# Tuning an antibody Fv against a DUF3194 protein

The target is the DUF3194 domain-containing protein from *Ignisphaera aggregans*.

Target sequence: MKSGKTLNLDLNKIHVDDLAQLTHIIEDEIVKYLNEVLGPRLTDCNITIGAEIKGEELVISVDVEVKAYFTDNVSLEAMLDSALRRAFDVVERHLTRYRISSEHVADSSKSSNSNSR

Starting Fv, numbered sequentially along each chain: VH: DVQLQESGPSLVKPSQTLSLTCSVTGDSISRFQWSWIRKFPGNRLEYMGYVTMIGTAYYNPSLKSRISITRDTSKNQYYLDLNSVTTEDTATYYCANINPDYWGQGTLVTVSA VL: DIVLTQSPATLSVTPGNSVSLSCRASQSVGSYLHWYQQKSHESPRLLIKAASTRASGIPSRFSGSGSGTDFTLSINSVETEDFGMYFCQQILNRNVTFGGGTKLEIK

All structures and binding outcomes here are computed predictions of the interface and its quality, untested by experiment.

## Mutant 1

The mutant is heavy Tyr50→Phe/light Lys49→Val; predicted target binding is preserved. Without its hydroxyl, heavy Phe50 cannot hydrogen-bond to target Asn35, but light Arg94 picks up that residue's backbone, perhaps compensating. Light Val49 rests against target Tyr69 as lysine did. Neither swap is kept.

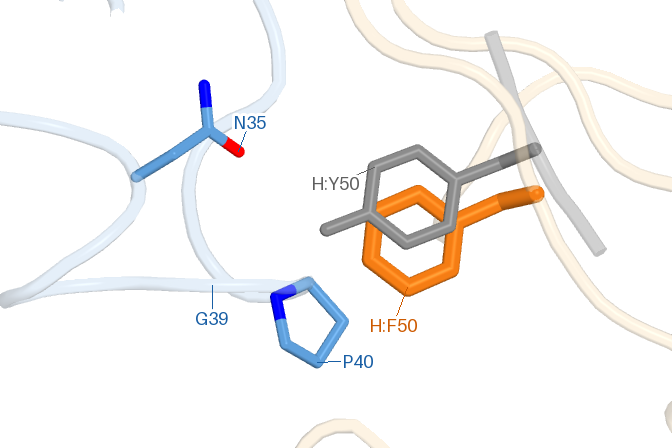
Heavy Tyr50→Phe, with the old side chain gray, the new one orange, and target Asn35, Gly39 and Pro40 blue. Dashes in these pictures mark polar contacts in a single prediction; the text follows the consensus of the predictions, so the two can differ.

## Mutant 2

As I read the prediction, heavy Tyr50→Ser/light Ile91→Val is a loss for binding. Heavy Tyr50 bonded to target Asn35, and light Ile91 lay against target Pro40 and Arg41. Shrinking both may leave gaps, though no reliable pose emerges to show this. The starting design stays.

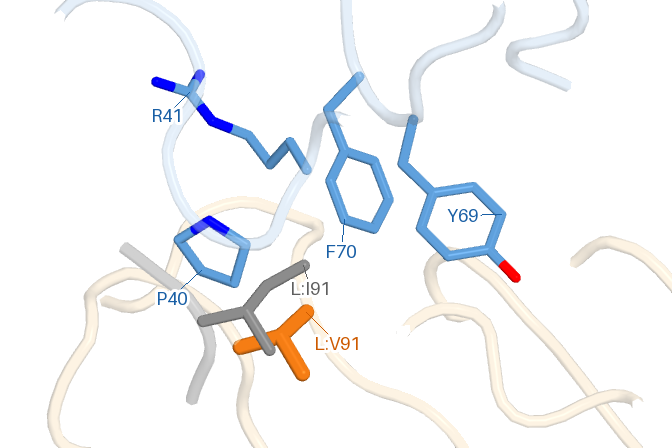
Light Ile91→Val beside target Pro40, Arg41, Tyr69 and Phe70.

## Mutant 3

In our computational screen, heavy Gln33→Lys/light Tyr32→Trp is predicted to weaken binding. The swaps replace hydrogen-bonding side chains: heavy Gln33 reached target Asn35 and the Leu42 backbone, while light Tyr32 reached target Arg41 and Asp72. The new residues cannot be placed confidently, and both are dropped.

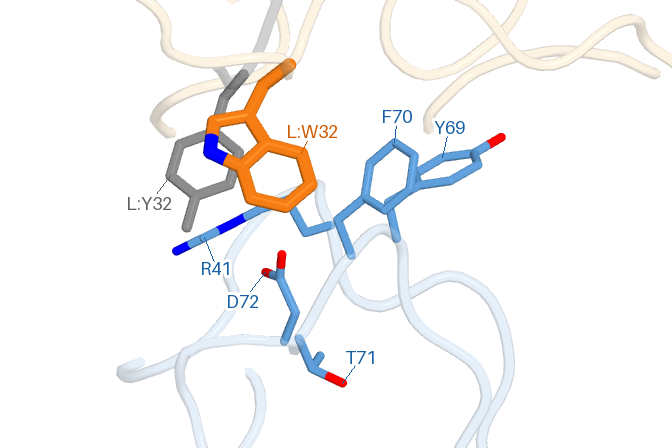
Light Tyr32→Trp near target Arg41, Thr71 and Asp72.

## Mutant 4

Here's the takeaway for heavy Tyr58→Lys/heavy Ile98→Met: modelled binding deteriorates. The ring against target Asn35 and the branched side chain against target Pro40 both become flexible chains. These may fit less snugly, but the pose is too uncertain to tell. We discard the pair.

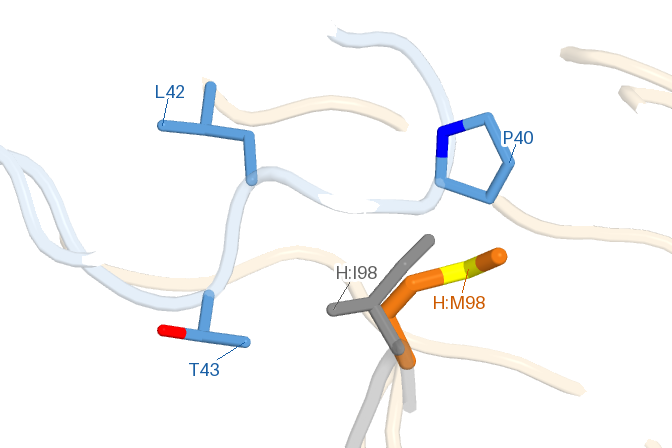
Heavy Ile98→Met with target Pro40, Leu42 and Thr43.

## Mutant 5

Looking at heavy Phe32→Trp/heavy Ile98→Leu, the predicted binding verdict is neutral. The larger ring shifts from target Asp44 to Thr43. Heavy Leu98 lets go of target Pro40, and heavy Asn99 loses its bond to that proline's backbone, apparently at little cost. Nothing carries forward.

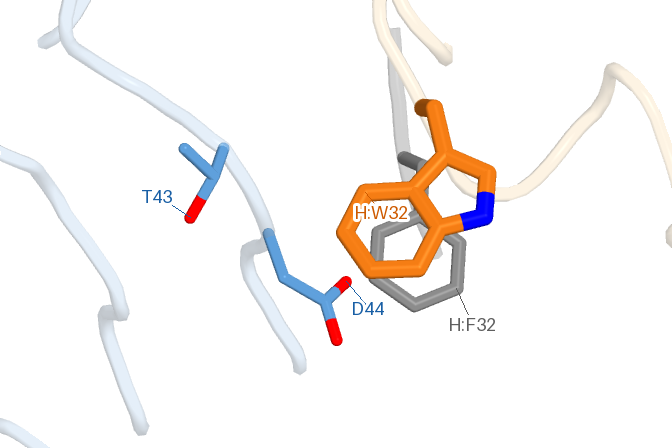
Heavy Phe32→Trp beside target Thr43 and Asp44.

## Mutant 6

With light Ser31→Gly/light Ile91→Leu, computed target binding is preserved. Glycine gives up serine's hydrogen bond to target Thr71, while leucine keeps target Pro40 and trades Arg41 for Phe70. Heavy Asn99 again loses its bond to target Pro40, so neither bond seems essential. The starting design remains.

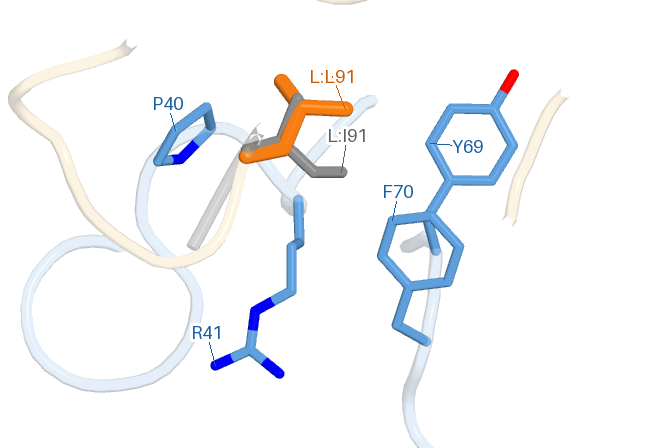
Light Ile91→Leu among target Pro40, Arg41, Tyr69 and Phe70.

## Mutant 7

The way I see it, heavy Asp101→Tyr/light Arg94→Lys is a non-event for predicted binding. Heavy Tyr101 retains the hydrogen bond to target Tyr69 and adds packing there. Light Lys94, like arginine, only grazes target Asn35, Gly39 and Pro40. The extra contact brings no evident advantage, and neither swap stays.

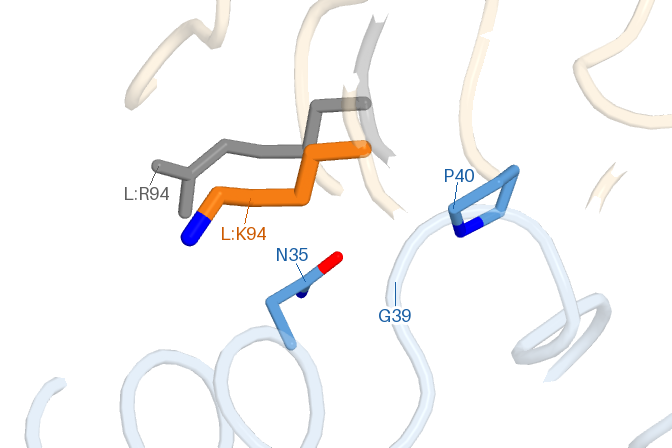
Light Arg94→Lys near target Asn35, Gly39 and Pro40.

## Mutant 8

In our screen, light Ile91→Met/light Asn93→Ser is predicted to leave binding unchanged. The longer methionine keeps target Pro40 and Arg41 and also reaches Phe70. Light position 93 merely brushes target Pro40 with either side chain. We set the pair aside.

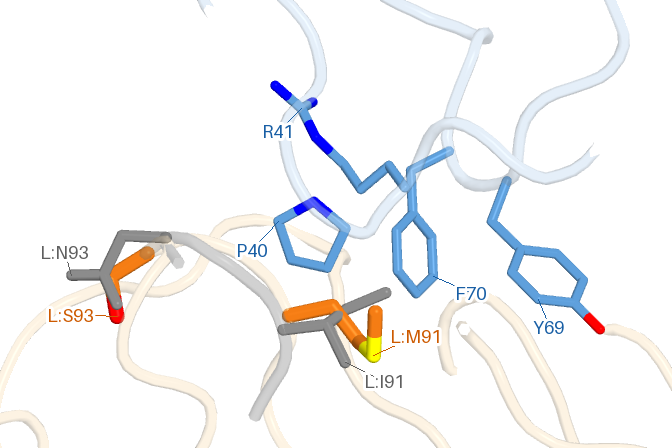
Light Ile91→Met/light Asn93→Ser with target Pro40, Arg41 and Phe70.

## Mutant 9

The takeaway for light Ala50→Pro/light Val96→Asp: expected binding holds steady. Light position 50 moves from target Thr71 to Tyr69, and charged Asp96 scarcely meets target Pro40, where valine packed. Heavy Met53 leaves target Leu42 and Asp44 for Val31. The contacts don't explain why this evens out, and the starting design stands.

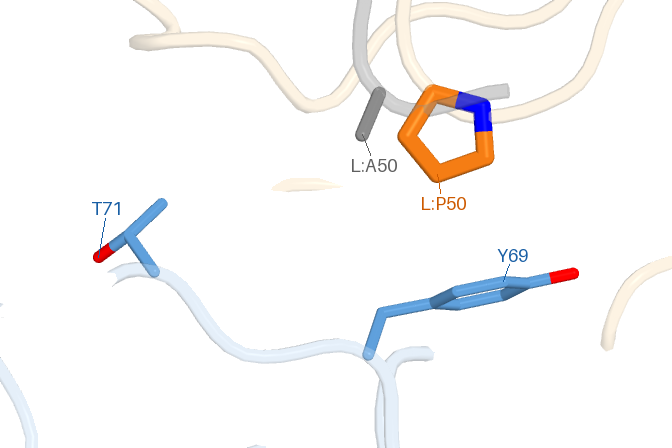
Light Ala50→Pro beside target Tyr69 and Thr71.

## Mutant 10

For heavy Ile98→Val/light Tyr32→Arg, the computed binding verdict is neutral. Valine still covers target Pro40. Light Arg32 forfeits tyrosine's hydrogen bonds and brings positive charge near target Arg41. New contacts, including its packing against target Phe70, may offset the repulsion. Neither swap is adopted.

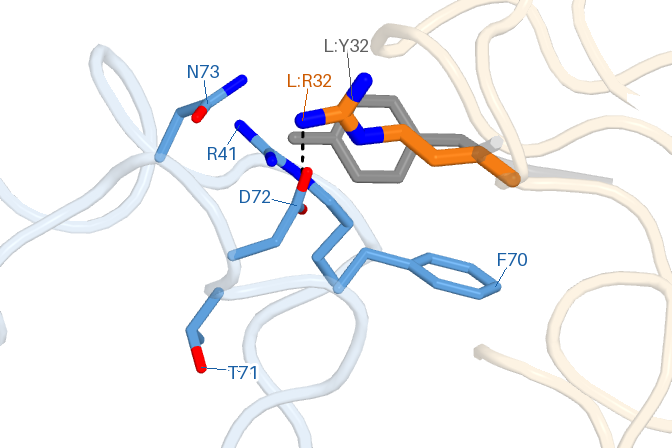
Light Tyr32→Arg near target Arg41, Phe70 and Asp72.

## Mutant 11

The mutant is heavy Phe32→Lys/heavy Ile54→Pro; predicted target binding is enhanced. Phenylalanine only leaned on target Asp44, whereas lysine also forms a salt bridge, taking over from heavy Arg31. Proline keeps target Val31 and exchanges Glu27 and Asp28 for Asn35.

Heavy Gln33 and Tyr50 lose their bonds to target Asn35, engaging the target's Gly39 backbone and Pro40, respectively. Charge pairing, a stiffer loop or both could explain the gain. This becomes the best design so far.

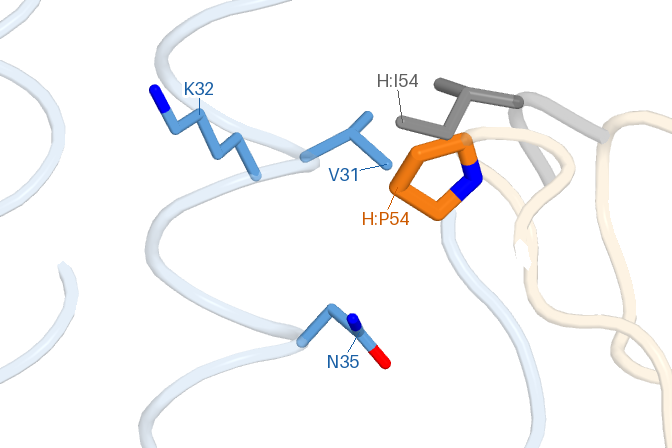
Heavy Ile54→Pro with target Val31, Lys32 and Asn35, the old binder overlaid on the new pose.

## Mutant 12

As I see it, light Tyr32→Leu/light Val96→Ile is a gain for predicted binding. By now, light Tyr32 touches target Arg41, Phe70 and Thr71 and bonds to the Thr71 backbone; leucine retains only Arg41. Isoleucine stays on target Pro40, and light Lys49 gains contact with target Tyr69. A better nonpolar fit is plausible, though the contacts don't establish it. Both swaps carry forward.

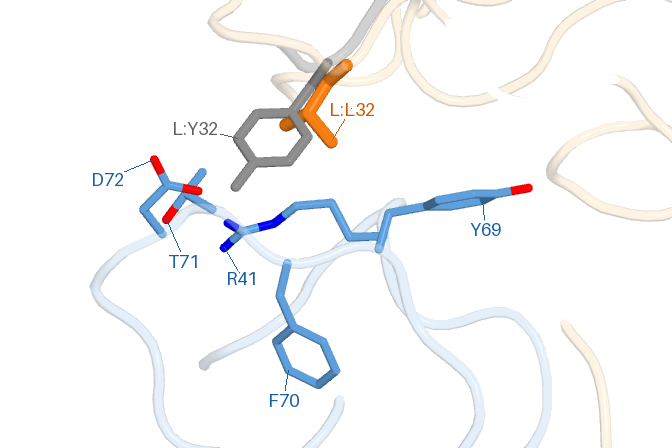
Light Tyr32→Leu among target Arg41, Tyr69, Phe70 and Thr71.

## Mutant 13

In our computational screen, heavy Lys32→Phe/heavy Met53→Gln is predicted to weaken binding. Restoring phenylalanine hands the target Asp44 salt bridge back to heavy Arg31, now close to the like charge of target Lys67. Polar glutamine abandons methionine's patch on target Leu42, Asp44 and Cys45 for Val31 and Asn35. Either change could be responsible, and both are dropped.

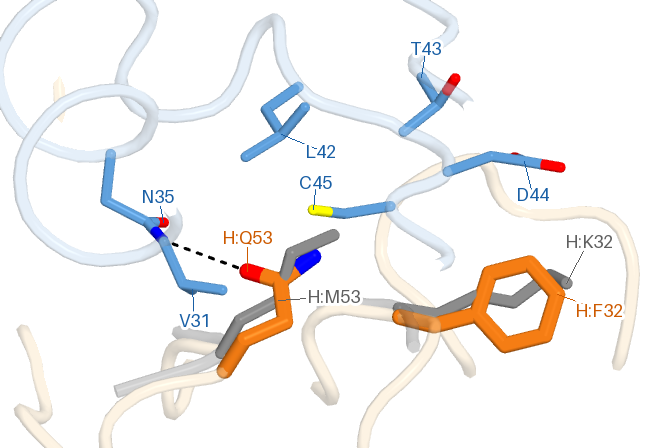
Heavy Lys32→Phe/heavy Met53→Gln with target Val31, Asn35, Leu42, Asp44 and Cys45.

## Mutant 14

Here's the takeaway for heavy Ser30→Thr/heavy Thr52→Asn: modelled binding improves. Before and after, heavy position 30 makes no lasting contact and position 52 lies against target Asn35. The benefit may be indirect, since heavy Met53 gains packing and a backbone hydrogen bond with target Asn35, while light Arg94 bonds to the target's Glu36 backbone. Both swaps join the best design so far.

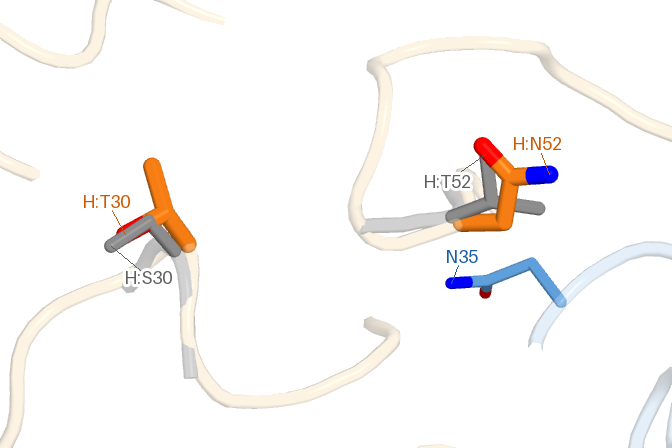
Heavy Ser30→Thr/heavy Thr52→Asn with target Asn35.

## Mutant 15

Looking at heavy Tyr50→Phe/light Leu92→Phe, the predicted binding verdict is neutral. Heavy Phe50 eases away from target Pro40, and light Phe92 loses leucine's faint touch on target Arg41 and Thr71. These contacts seem to contribute little. We keep neither swap.

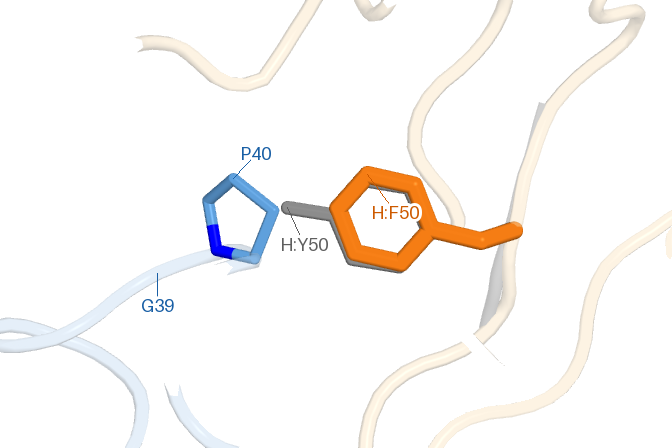
Heavy Tyr50→Phe beside target Gly39 and Pro40.

## Mutant 16

With heavy Ile98→Phe/light Asn93→Thr, computed target binding is sharply diminished. Heavy Phe98 keeps target Pro40 but loses Thr43, and heavy Arg31 releases target Cys45 and Asn46. Light position 93 still only skims target Pro40, making the bulky ring the likelier, though unproven, cause. The pair is discarded.

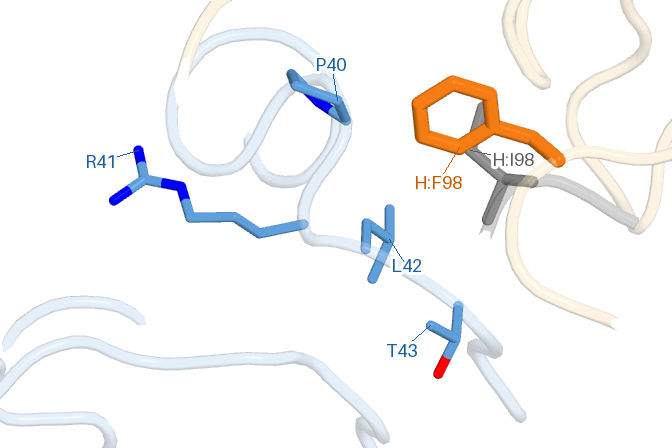
Heavy Ile98→Phe near target Pro40, Leu42 and Thr43.

## Mutant 17

The way I see it, heavy Gln33→Asn/light Lys49→Val is a large loss for predicted binding. Glutamine bridged the target's Gly39 and Leu42 backbones; shorter asparagine reaches only Leu42. Heavy Asn52 and Met53 also lose contacts with target Asn35. Light Val49 still meets target Tyr69 and was tolerated in mutant 1, so suspicion falls on the lost reach. Neither swap stays.

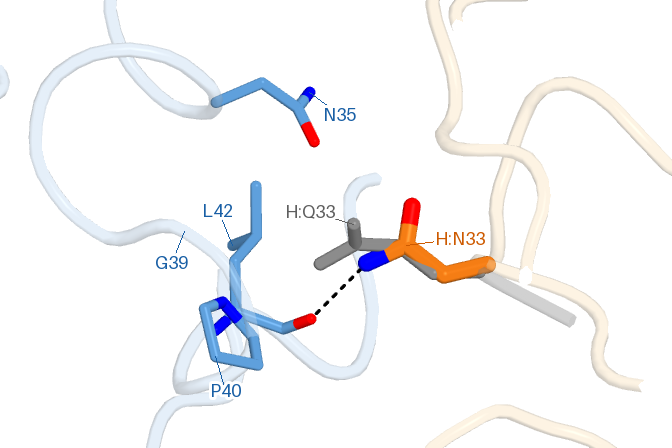
Heavy Gln33→Asn with target Asn35, Gly39, Pro40 and Leu42.

## Mutant 18

In our screen, heavy Asn52→Lys/heavy Ile98→Leu is predicted to weaken binding greatly. Asparagine sat against target Asn35, and isoleucine against target Pro40 and Thr43. Leucine was tolerated in mutant 5, hinting that the long, charged lysine fits poorly, but the background differs and no dependable pose emerges. Both are dropped.

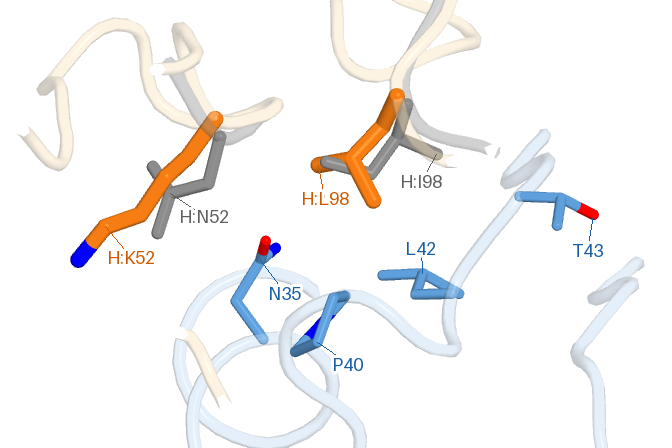
Heavy Asn52→Lys/heavy Ile98→Leu near target Asn35, Pro40 and Thr43.

## What this target wants

Mutant 14 is the overall best, with predicted binding far better than the start and a moderately confident interface. It carries heavy Ser30→Thr/Phe32→Lys/Thr52→Asn/Ile54→Pro and light Tyr32→Leu/Val96→Ile.

Final sequence: VH: DVQLQESGPSLVKPSQTLSLTCSVTGDSITRKQWSWIRKFPGNRLEYMGYVNMPGTAYYNPSLKSRISITRDTSKNQYYLDLNSVTTEDTATYYCANINPDYWGQGTLVTVSA VL: DIVLTQSPATLSVTPGNSVSLSCRASQSVGSLLHWYQQKSHESPRLLIKAASTRASGIPSRFSGSGSGTDFTLSINSVETEDFGMYFCQQILNRNITFGGGTKLEIK

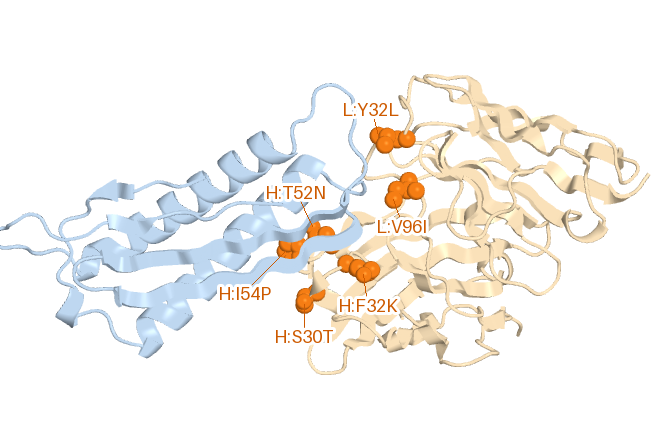
The final complex, target pale blue and binder pale orange, with side chains changed from the start as orange spheres.

Because swaps came in pairs, preferences at single positions are inferences. On the heavy chain, the predictions favor positive Lys32 opposite target Asp44, Gln33 spanning the target's Gly39 and Leu42 backbones, and hydrophobic Met53 across target Leu42, Asp44 and Cys45. Compact heavy Asn52 and Pro54 suit the target helix around Asn35, and branched heavy Ile98 fits target Pro40 and Thr43.

On the light chain, they favor mostly nonpolar packing: Leu32 against target Arg41, Tyr69 and Thr71, and Ile96 against target Pro40. Light His34, Lys49, Ala50 and Ile91 surround target Tyr69, while light Arg94 pairs with target Glu36.

The predictions argue against shortening or charging heavy position 33, lysine at heavy 52, glutamine at heavy 53, an aromatic ring at heavy 98, and shrinking heavy 50 and light 91 together.